# A nanobody against a DUF1330 protein

The target, a DUF1330 domain-containing protein from a Gammaproteobacteria bacterium: MSAYIICDVQVKDRDYLQQYLDLSVHTLKPYGGQFLAQAGDLEIIEGDWKPGVLVIAEFPSMGKARAWYESVEYSKALKVKPLALSRNMILVDGVHRHQPP

The starting nanobody: QVKLEESGGGSVQAGGSLRLSCAASGHISSILSMGWFRQVPGKEREGVARISSGGGITWYADSVRDRFTISQDNAKNTVYLQMNSLKLEDTAIYYCTLLYRPGPNLWGFEEVWGQGTQVTVSS

This is the structural model for those sequences.
């Protein structure tokens, strides 16, 4: 069972980006989060979407992802975020696979 | 290569205390955080505590809040876990972790794990 945070990030300032990343990256794992893509090379296959930096993180559930986003620990990164970047960010529920025991 | 060395594990009776240490060595460019996970055999690892470089941000699992205290000595790249009021449920292998940025890519991070140290709490 998984849920995904997907961010399309536009970087404003390199020094503030470093501060944001230093405050934010370590906050996911306590909530079961892990990065699946983090500023990887992009290829546009079709369509008009022109993303900046794409970040994908996986959490065990929608609830865990929300708990991370609302956590005291992540809130400190959110104070720096407006100086570092702007983004479009969504949380999406993953496919629920039926697995035998 | 970055390596972590844990120490301070062992056996203790319920209600007792232990202090774990973890020292990082090797070529370390920029440490973001250090912390502790634990694992009971047959179960998934769970986070215990984590501290940011510089010590300003700490996180604790609810099961250990108010009983465990994480601290660090940045000069020695060492993190400590003071474990008080230990319970039978705290029996596990405790792993130290370190998150750092190995190179100039601001988005590049690496997490290193220690070999683990056994903590056994008995009644």
């Amino acid at each position: 069972m998984s849920a995904y945070i997907i961010c399309d990030v536009q970087v404003k300032d390199r020094d503030y980006l470093q501060q944001y990343l230093d405050l934010s990256v370590h906050t996911l794992k306590p909530y079961g989060g892990q990065f699946l893509a983090q500023a990887g090379d992009l290829e546009i296959i079709e369509g008009d979407w022109k993303p900046g930096v794409l970040v994908i993180a996986e959490f065990p559930s929608m609830g865990k992802a929300r708990a991370w986003y609302e956590s005291v620990e992540y809130s400190k990164a959110l104070k720096v975020k407006p100086l570092a970047l702007s983004r479009n960010m969504i949380l999406v529920d993953g496919v629920h696979r039926h697995q035998p025991p | 290569q970055v390596k972590l060395e844990e120490s301070g594990g062992g056996s203790v009776q319920a209600g007792g205390s232990l202090r774990l240490s973890c020292a990082a060595s090797g070529h370390i460019s920029s440490i973001l955080s250090m912390g502790w996970f634990r694992q009971v055999p047959g179960k998934e690892r769970e986070g215990v505590a984590r501290i940011s470089s510089g010590g300003g941000i700490t996180w604790y699992a609810d099961s250990v809040r108010d009983r465990f205290t994480i601290s660090q000595d940045n000069a020695k790249n060492t993190v400590y876990l003071q474990m008080n009021s230990l319970k039978l449920e705290d029996t596990a292998i405790y792993y130290c972790t370190l998150l750092y940025r190995p190179g100039p890519n601001l988005w590049g991070f690496e997490e290193v794990w220690g070999q683990g140290t056994q903590v056994t709490v008995s009644s």

The site is largely helical, running from target R14 to the loop residue P30, with K76 on another helix and strand residues such as Q38 and V53 nearby. Nanobody positions are numbered sequentially along the chain, without an antibody numbering scheme. Every structure and effect here is a model's prediction, untested by experiment. Each variant is made from the best design so far, the parent, and compared with it.

## CDR3 against the helix and strands

The nanobody's E111, in CDR3, forms a salt bridge with target K29. Does E to Q at position 111 leave binding intact?

Result: No, it is predicted to impair binding severely, and no reliable pose emerges. Glutamine keeps the shape but lacks the charge, so the ion pair probably matters.

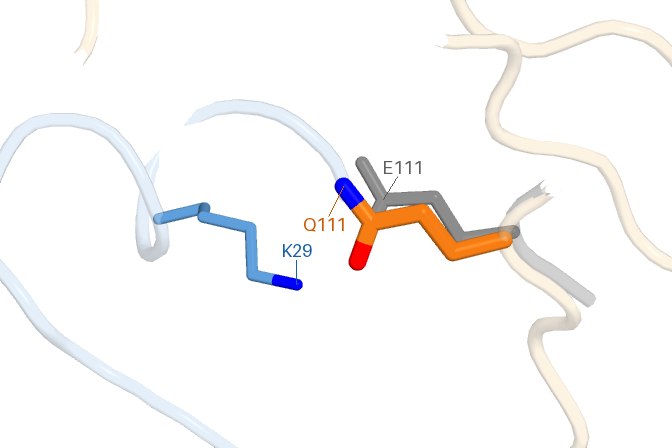
E to Q at 111 beside target K29, overlaid on the parent's pose, with the old side chain gray, the new one orange and target residues blue. These views use one predicted model apiece and draw its polar contacts as dashes; some don't hold up in repeat predictions, and the text doesn't count them.

Take the same glutamate, paired with K29. Which way does E to T at position 111 shift affinity?

Result: Downward; affinity likely drops steeply, and the placement is uncertain. Threonine is shorter and also neutral, which again suggests that K29 needs an acidic partner.

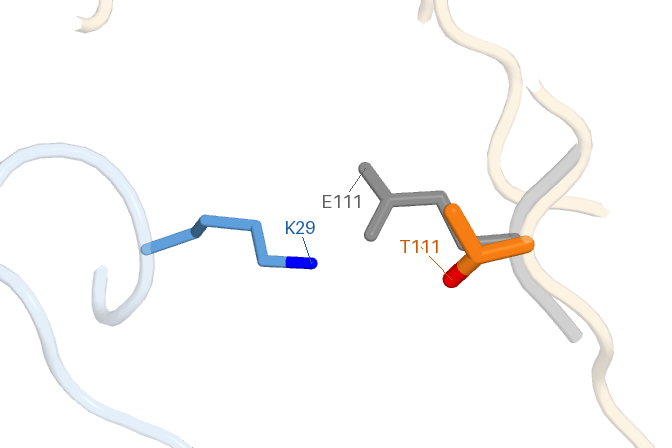
E to T at 111 beside target K29, overlaid on the parent's pose.

In CDR3, W107 rests against target L17, L21, Q38, A39, V53 and V55. Is W to F at position 107 likely to strengthen binding?

Result: No, it probably weakens it. The model finds no dependable pose; perhaps this parent has too little support elsewhere to tolerate a smaller ring in that mostly hydrophobic pocket.

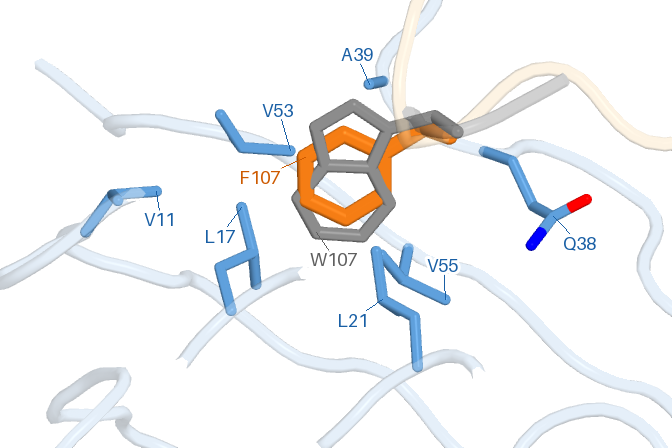
W to F at 107 among target L17, L21, Q38, V53 and V55.

## The loops along the helical face

G55, in CDR2, has no lasting contact with the target. Does binding survive G to R at position 55?

Result: No, the prediction is weaker binding, with no settled pose. The contacts do not explain this, though the loop may rely on glycine's flexibility.

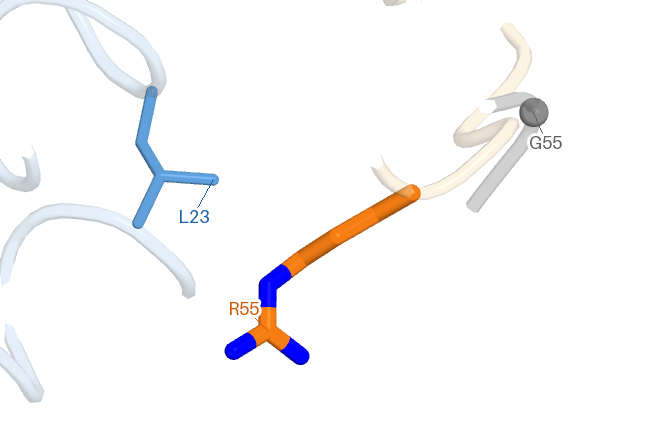
G to R at 55 near target L23, overlaid on the parent's pose.

S33 in CDR1 touches target H26, and L106 in CDR3 lies against R14 and Q18. Predict how affinity moves with S to G at position 33 plus L to V at position 106.

Result: Downward; a large drop is expected, and the pose is unresolved. Both mutations shorten a contacting side chain, so either could cost packing.

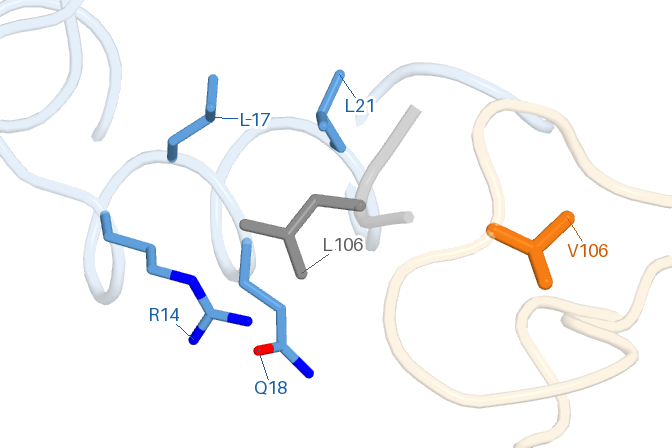
L to V at 106 near target R14, L17 and Q18, overlaid on the parent's pose.

L106 meets target R14 and Q18, while its neighbor W107 occupies the pocket. Are L to Q at position 106 and W to Y at position 107 likely to strengthen binding?

Result: No, together they probably weaken it greatly, leaving no trustworthy pose. Polar groups may be unwelcome on this greasy surface, but we cannot apportion the loss.

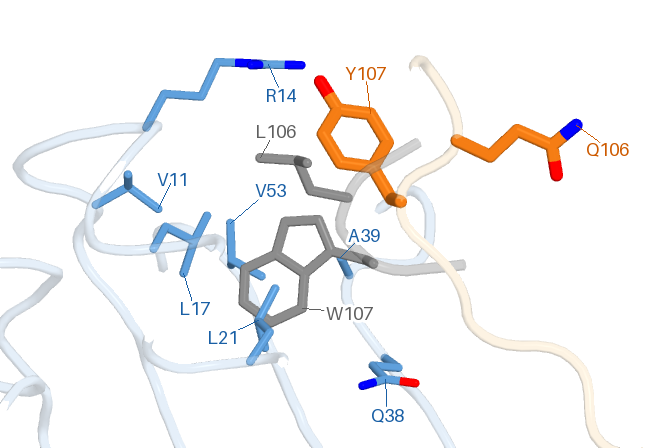
L to Q at 106 and W to Y at 107 near target R14, L17, L21 and V53, overlaid on the parent's pose.

## Around H26, D22 and K76

R50, in CDR2, only grazes target H26. Does R to D at position 50 leave binding intact?

Result: Yes, and it is predicted to improve it. D50 hydrogen-bonds to H26, while the nanobody's S52 gains contact with H26 and L106 with target L17. A short carboxylate plausibly suits the histidine better than a long cation does. This variant becomes the parent.

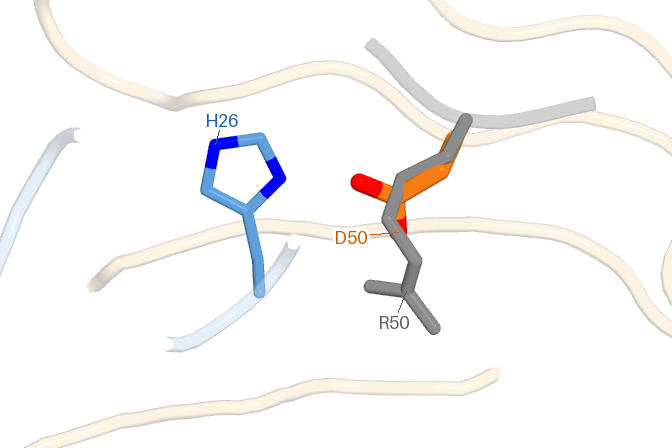
R to D at 50 beside target H26.

L32 in CDR1 touches target V25, and W59 in CDR2 lies against P30 and E73. Where does affinity go with L to M at position 32 and W to N at position 59?

Result: Upward; it likely rises a great deal. M32 spans L21, D22 and V25, and N59 keeps the E73 contact while hydrogen-bonding to K76. Elsewhere, the nanobody's T58 backbone bonds to K76, F37 reaches P30 and D50 settles against H26, though S52 loses H26. Methionine's reach and asparagine's small polar amide could each contribute. Both mutations carry forward.

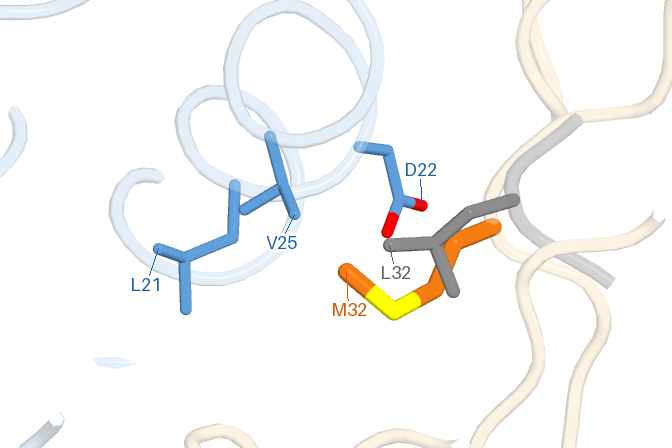
L to M at 32 beside target L21, D22 and V25.

I57 in CDR2 now touches target L23, and R101 in CDR3 forms a salt bridge with D22. Would you expect I to V at position 57 with R to K at position 101 to strengthen binding?

Result: No, these conservative mutations probably weaken it sharply, and no convincing pose remains. Lysine may not reproduce arginine's broad pairing with a carboxylate, but the two mutations are not separated.

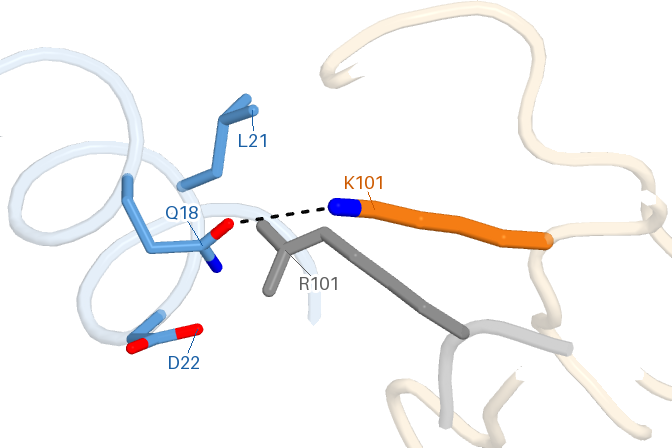
R to K at 101 near target Q18, L21 and D22.

## The pocket and the CDR2 edge

In the current parent, W107 contacts target L17, L21, Q38, A39 and V53. Does W to F at position 107 leave binding intact here?

Result: Yes, predicted binding is essentially untouched. F107 contacts L17, L21, A39, V53 and also V11, with a backbone hydrogen bond to Q38. The mutation that hurt earlier is tolerated, perhaps because the rest of the interface now holds better. The parent keeps tryptophan.

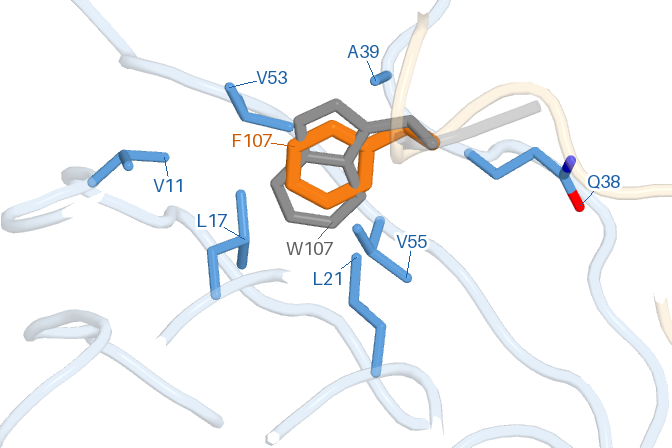
W to F at 107 among target V11, L17, L21, Q38 and V53.

T58, in CDR2, makes a backbone hydrogen bond to target K76. In which direction does T to W at position 58 push affinity?

Result: Downward; it likely falls a long way. W58 has no persistent target contact. Since the lost bond involves the backbone, the bulky ring probably shifts this stretch of CDR2.

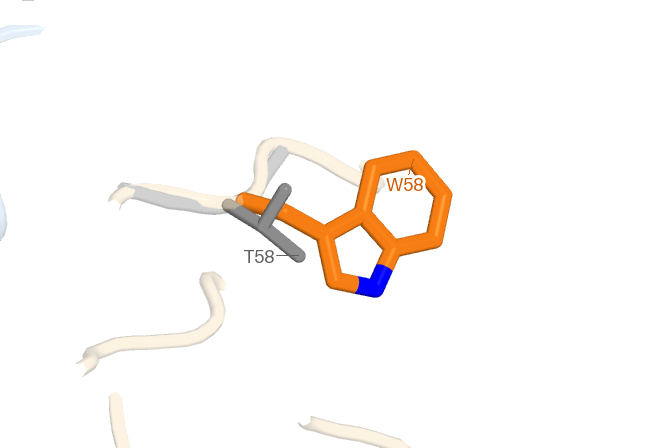
T to W at 58, with the parent overlaid on the new pose and no target residue close enough to draw.

## The middle of the helical face

S33 in CDR1 touches target H26, and L99 in CDR3 covers V25 and H26. Are S to A at position 33 and L to F at position 99 likely to strengthen binding?

Result: Yes, likely. Both positions keep their partners. The nanobody's F109 gains a backbone hydrogen bond to Q38, and W107 trades its packing against Q38 for V55. A less polar residue beside a broader ring may fit this patch more snugly, though neither can be credited alone. This is the new parent.

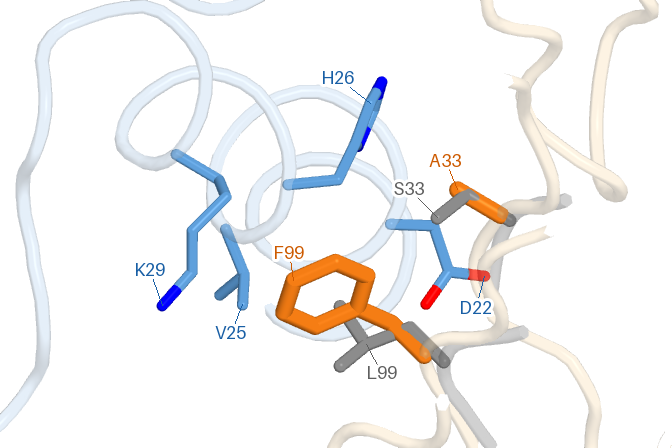
S to A at 33 and L to F at 99 near target V25 and H26.

S53 in CDR2 just brushes target D22, the salt-bridge partner of R101. Does binding withstand S to L at position 53 with R to P at position 101?

Result: No, computed binding is badly impaired, and the pose is undetermined. Proline cannot form the salt bridge and may distort CDR3; the leucine could also crowd D22.

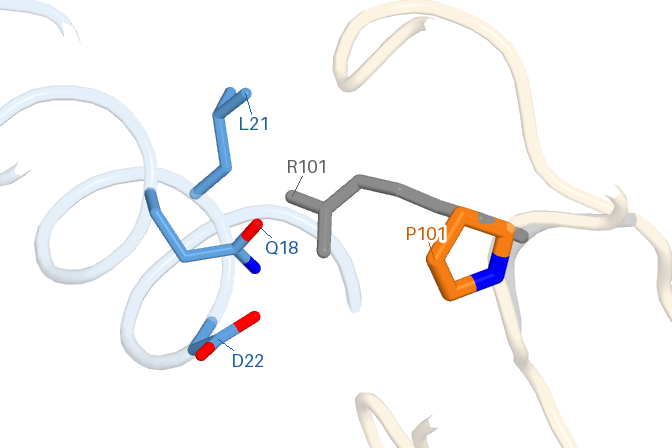
R to P at 101 near target Q18, L21 and D22.

D50 both lies against target H26 and hydrogen-bonds to it. Predict the shift in affinity for D to Y at position 50.

Result: Downward; affinity likely drops. Y50 still touches H26 but makes no hydrogen bond. F109 also loses its bond to Q38, although E111 gains packing against K29. With arginine and tyrosine both faring worse than aspartate, the short hydrogen-bonding side chain seems to be what counts.

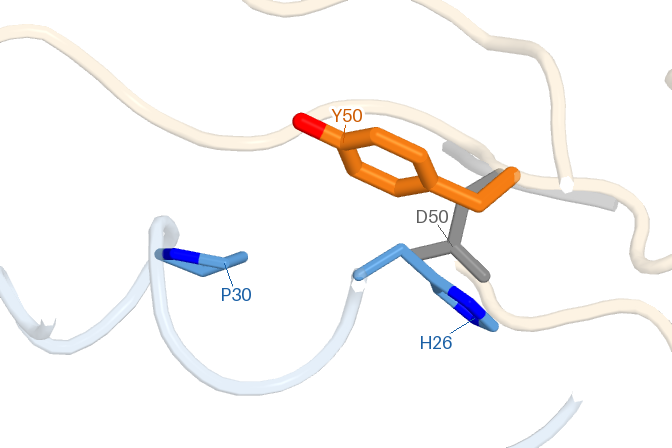
D to Y at 50 near target H26 and P30.

## From the rim to the pocket

I57, in CDR2, sits against target L23 and K76. Is I to A at position 57 likely to strengthen binding?

Result: No, it is probably neutral, and the parent stays. A57 hardly reaches either residue, but the nanobody's S52 picks up L23, perhaps compensating. This tolerance hints that lysine at 101 was the costlier mutation when paired with valine here.

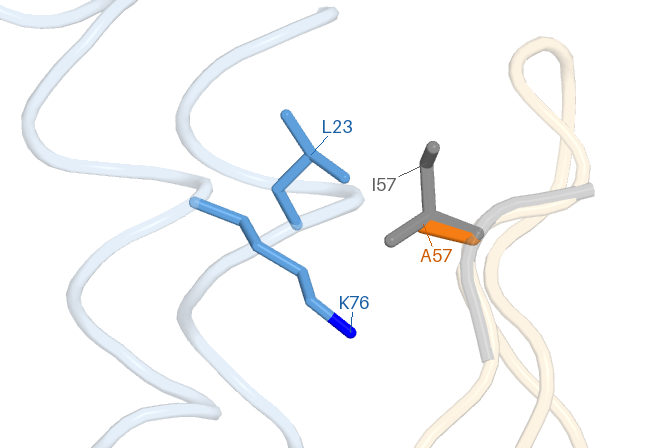
I to A at 57 beside target L23 and K76.

W107 now contacts target L17, L21, A39, V53 and V55, and its backbone bonds to Q38. Does W to F at position 107 preserve binding in this parent?

Result: Yes, the modelled binding is about the same. F107 exchanges V55 for V11 and keeps the rest, while S52 gains target L23. Either ring apparently serves in the improved interface. Tryptophan is retained.

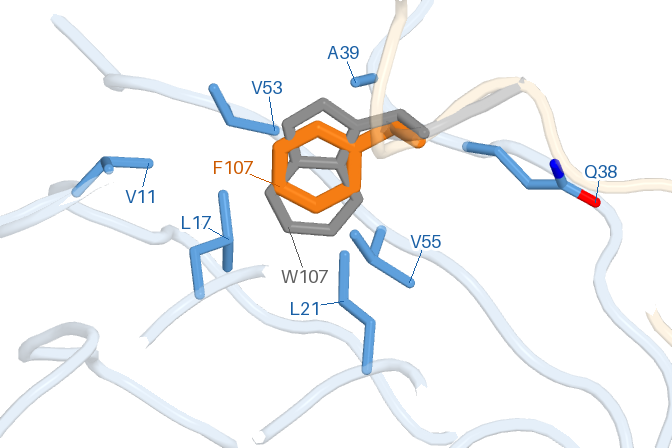
W to F at 107 among target V11, L21, Q38, V53 and V55.

M32 in CDR1 spans target L21, D22 and V25, and F99 in CDR3 covers V25 and H26. How does affinity respond to M to Y at position 32 with F to P at position 99?

Result: It likely plunges, and no credible pose is found. Tyrosine may be too bulky against the helix, or proline may strip away packing and bend the loop.

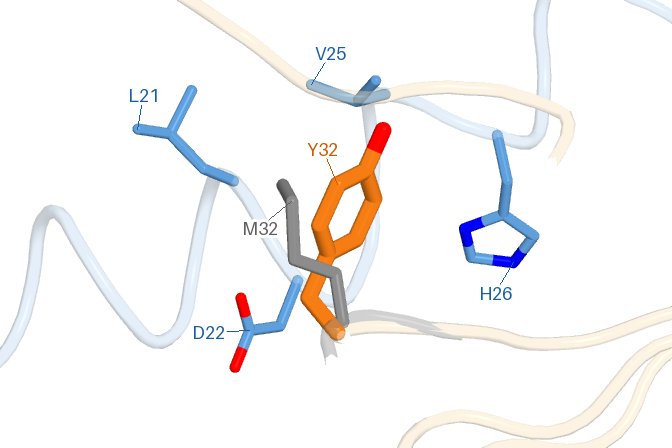
M to Y at 32 near target L21, D22 and V25, overlaid on the parent's pose.

N59 in CDR2 touches target E73 and hydrogen-bonds to K76, while W107 fills the pocket by L17 and L21. Are N to Y at position 59 and W to Q at position 107 likely to strengthen binding?

Result: No, they probably weaken it drastically, with no clear pose. Glutamine is a poor match for a hydrophobic pocket, and tyrosine may disrupt the K76 bond; either could be responsible.

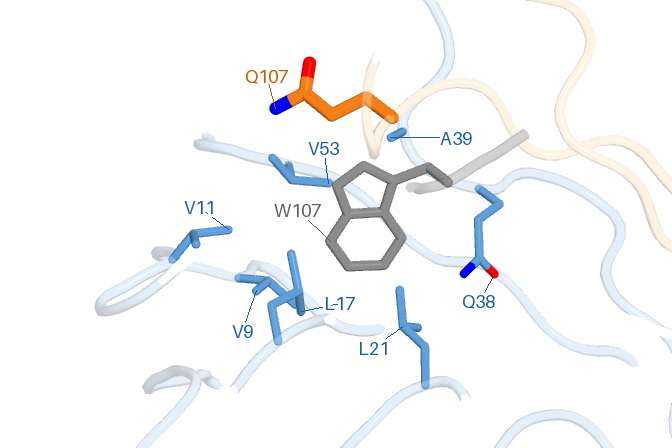
W to Q at 107 among target V11, L17, L21 and V53.

Consider N59 alone, with its contacts to target E73 and K76. Does N to W at position 59, restoring the starting residue, leave binding intact?

Result: No, a severe loss is predicted. W59 touches and hydrogen-bonds to E73 but loses K76. Farther away, F109 loses its bond to Q38, and W107 slips from V55 toward Q38. The large ring seems to unseat the nanobody, suggesting that asparagine contributed to the earlier gain alongside M32.

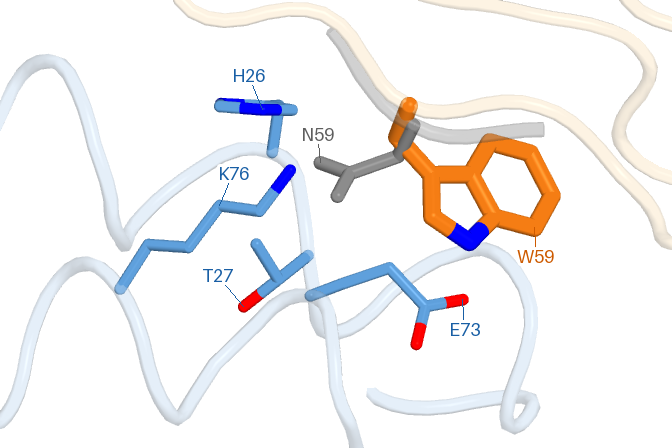
N to W at 59 near target H26, E73 and K76.

## What this target wants

The best design carries M32, A33, D50, N59 and F99. It has a confidently modelled interface and is predicted to bind far better than the starting nanobody.

Its sequence: QVKLEESGGGSVQAGGSLRLSCAASGHISSIMAMGWFRQVPGKEREGVADISSGGGITNYADSVRDRFTISQDNAKNTVYLQMNSLKLEDTAIYYCTLFYRPGPNLWGFEEVWGQGTQVTVSS

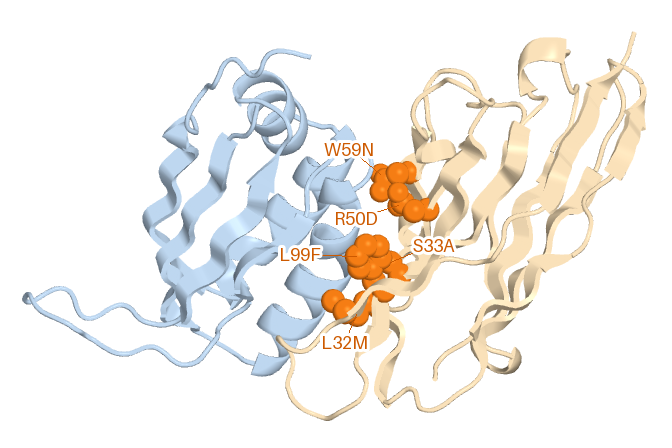
The final complex, with the target pale blue, the nanobody pale orange and side chains that differ from the start as orange spheres.

The predictions favor a hydrophobic center flanked by specific polar contacts. Position 107 wants an aromatic ring in the pocket by target L17, L21 and V53: tryptophan, or phenylalanine once the surrounding interface has improved. The nanobody's M32, A33, F99, L106 and F109 supply nonpolar packing along the helix, though their individual contributions are not isolated.

Around that center, the predictions favor glutamate at 111 for target K29, aspartate at 50 for H26, asparagine at 59 for K76 and probably arginine at 101 for D22. Position 57 tolerates trimming to alanine.

Avoid neutralizing position 111, putting arginine at 55, or placing large rings at 50, 58 or 59. Prolines at 99 or 101 and polar replacements at 106 or 107 also look unfavorable, although each appears only alongside another mutation.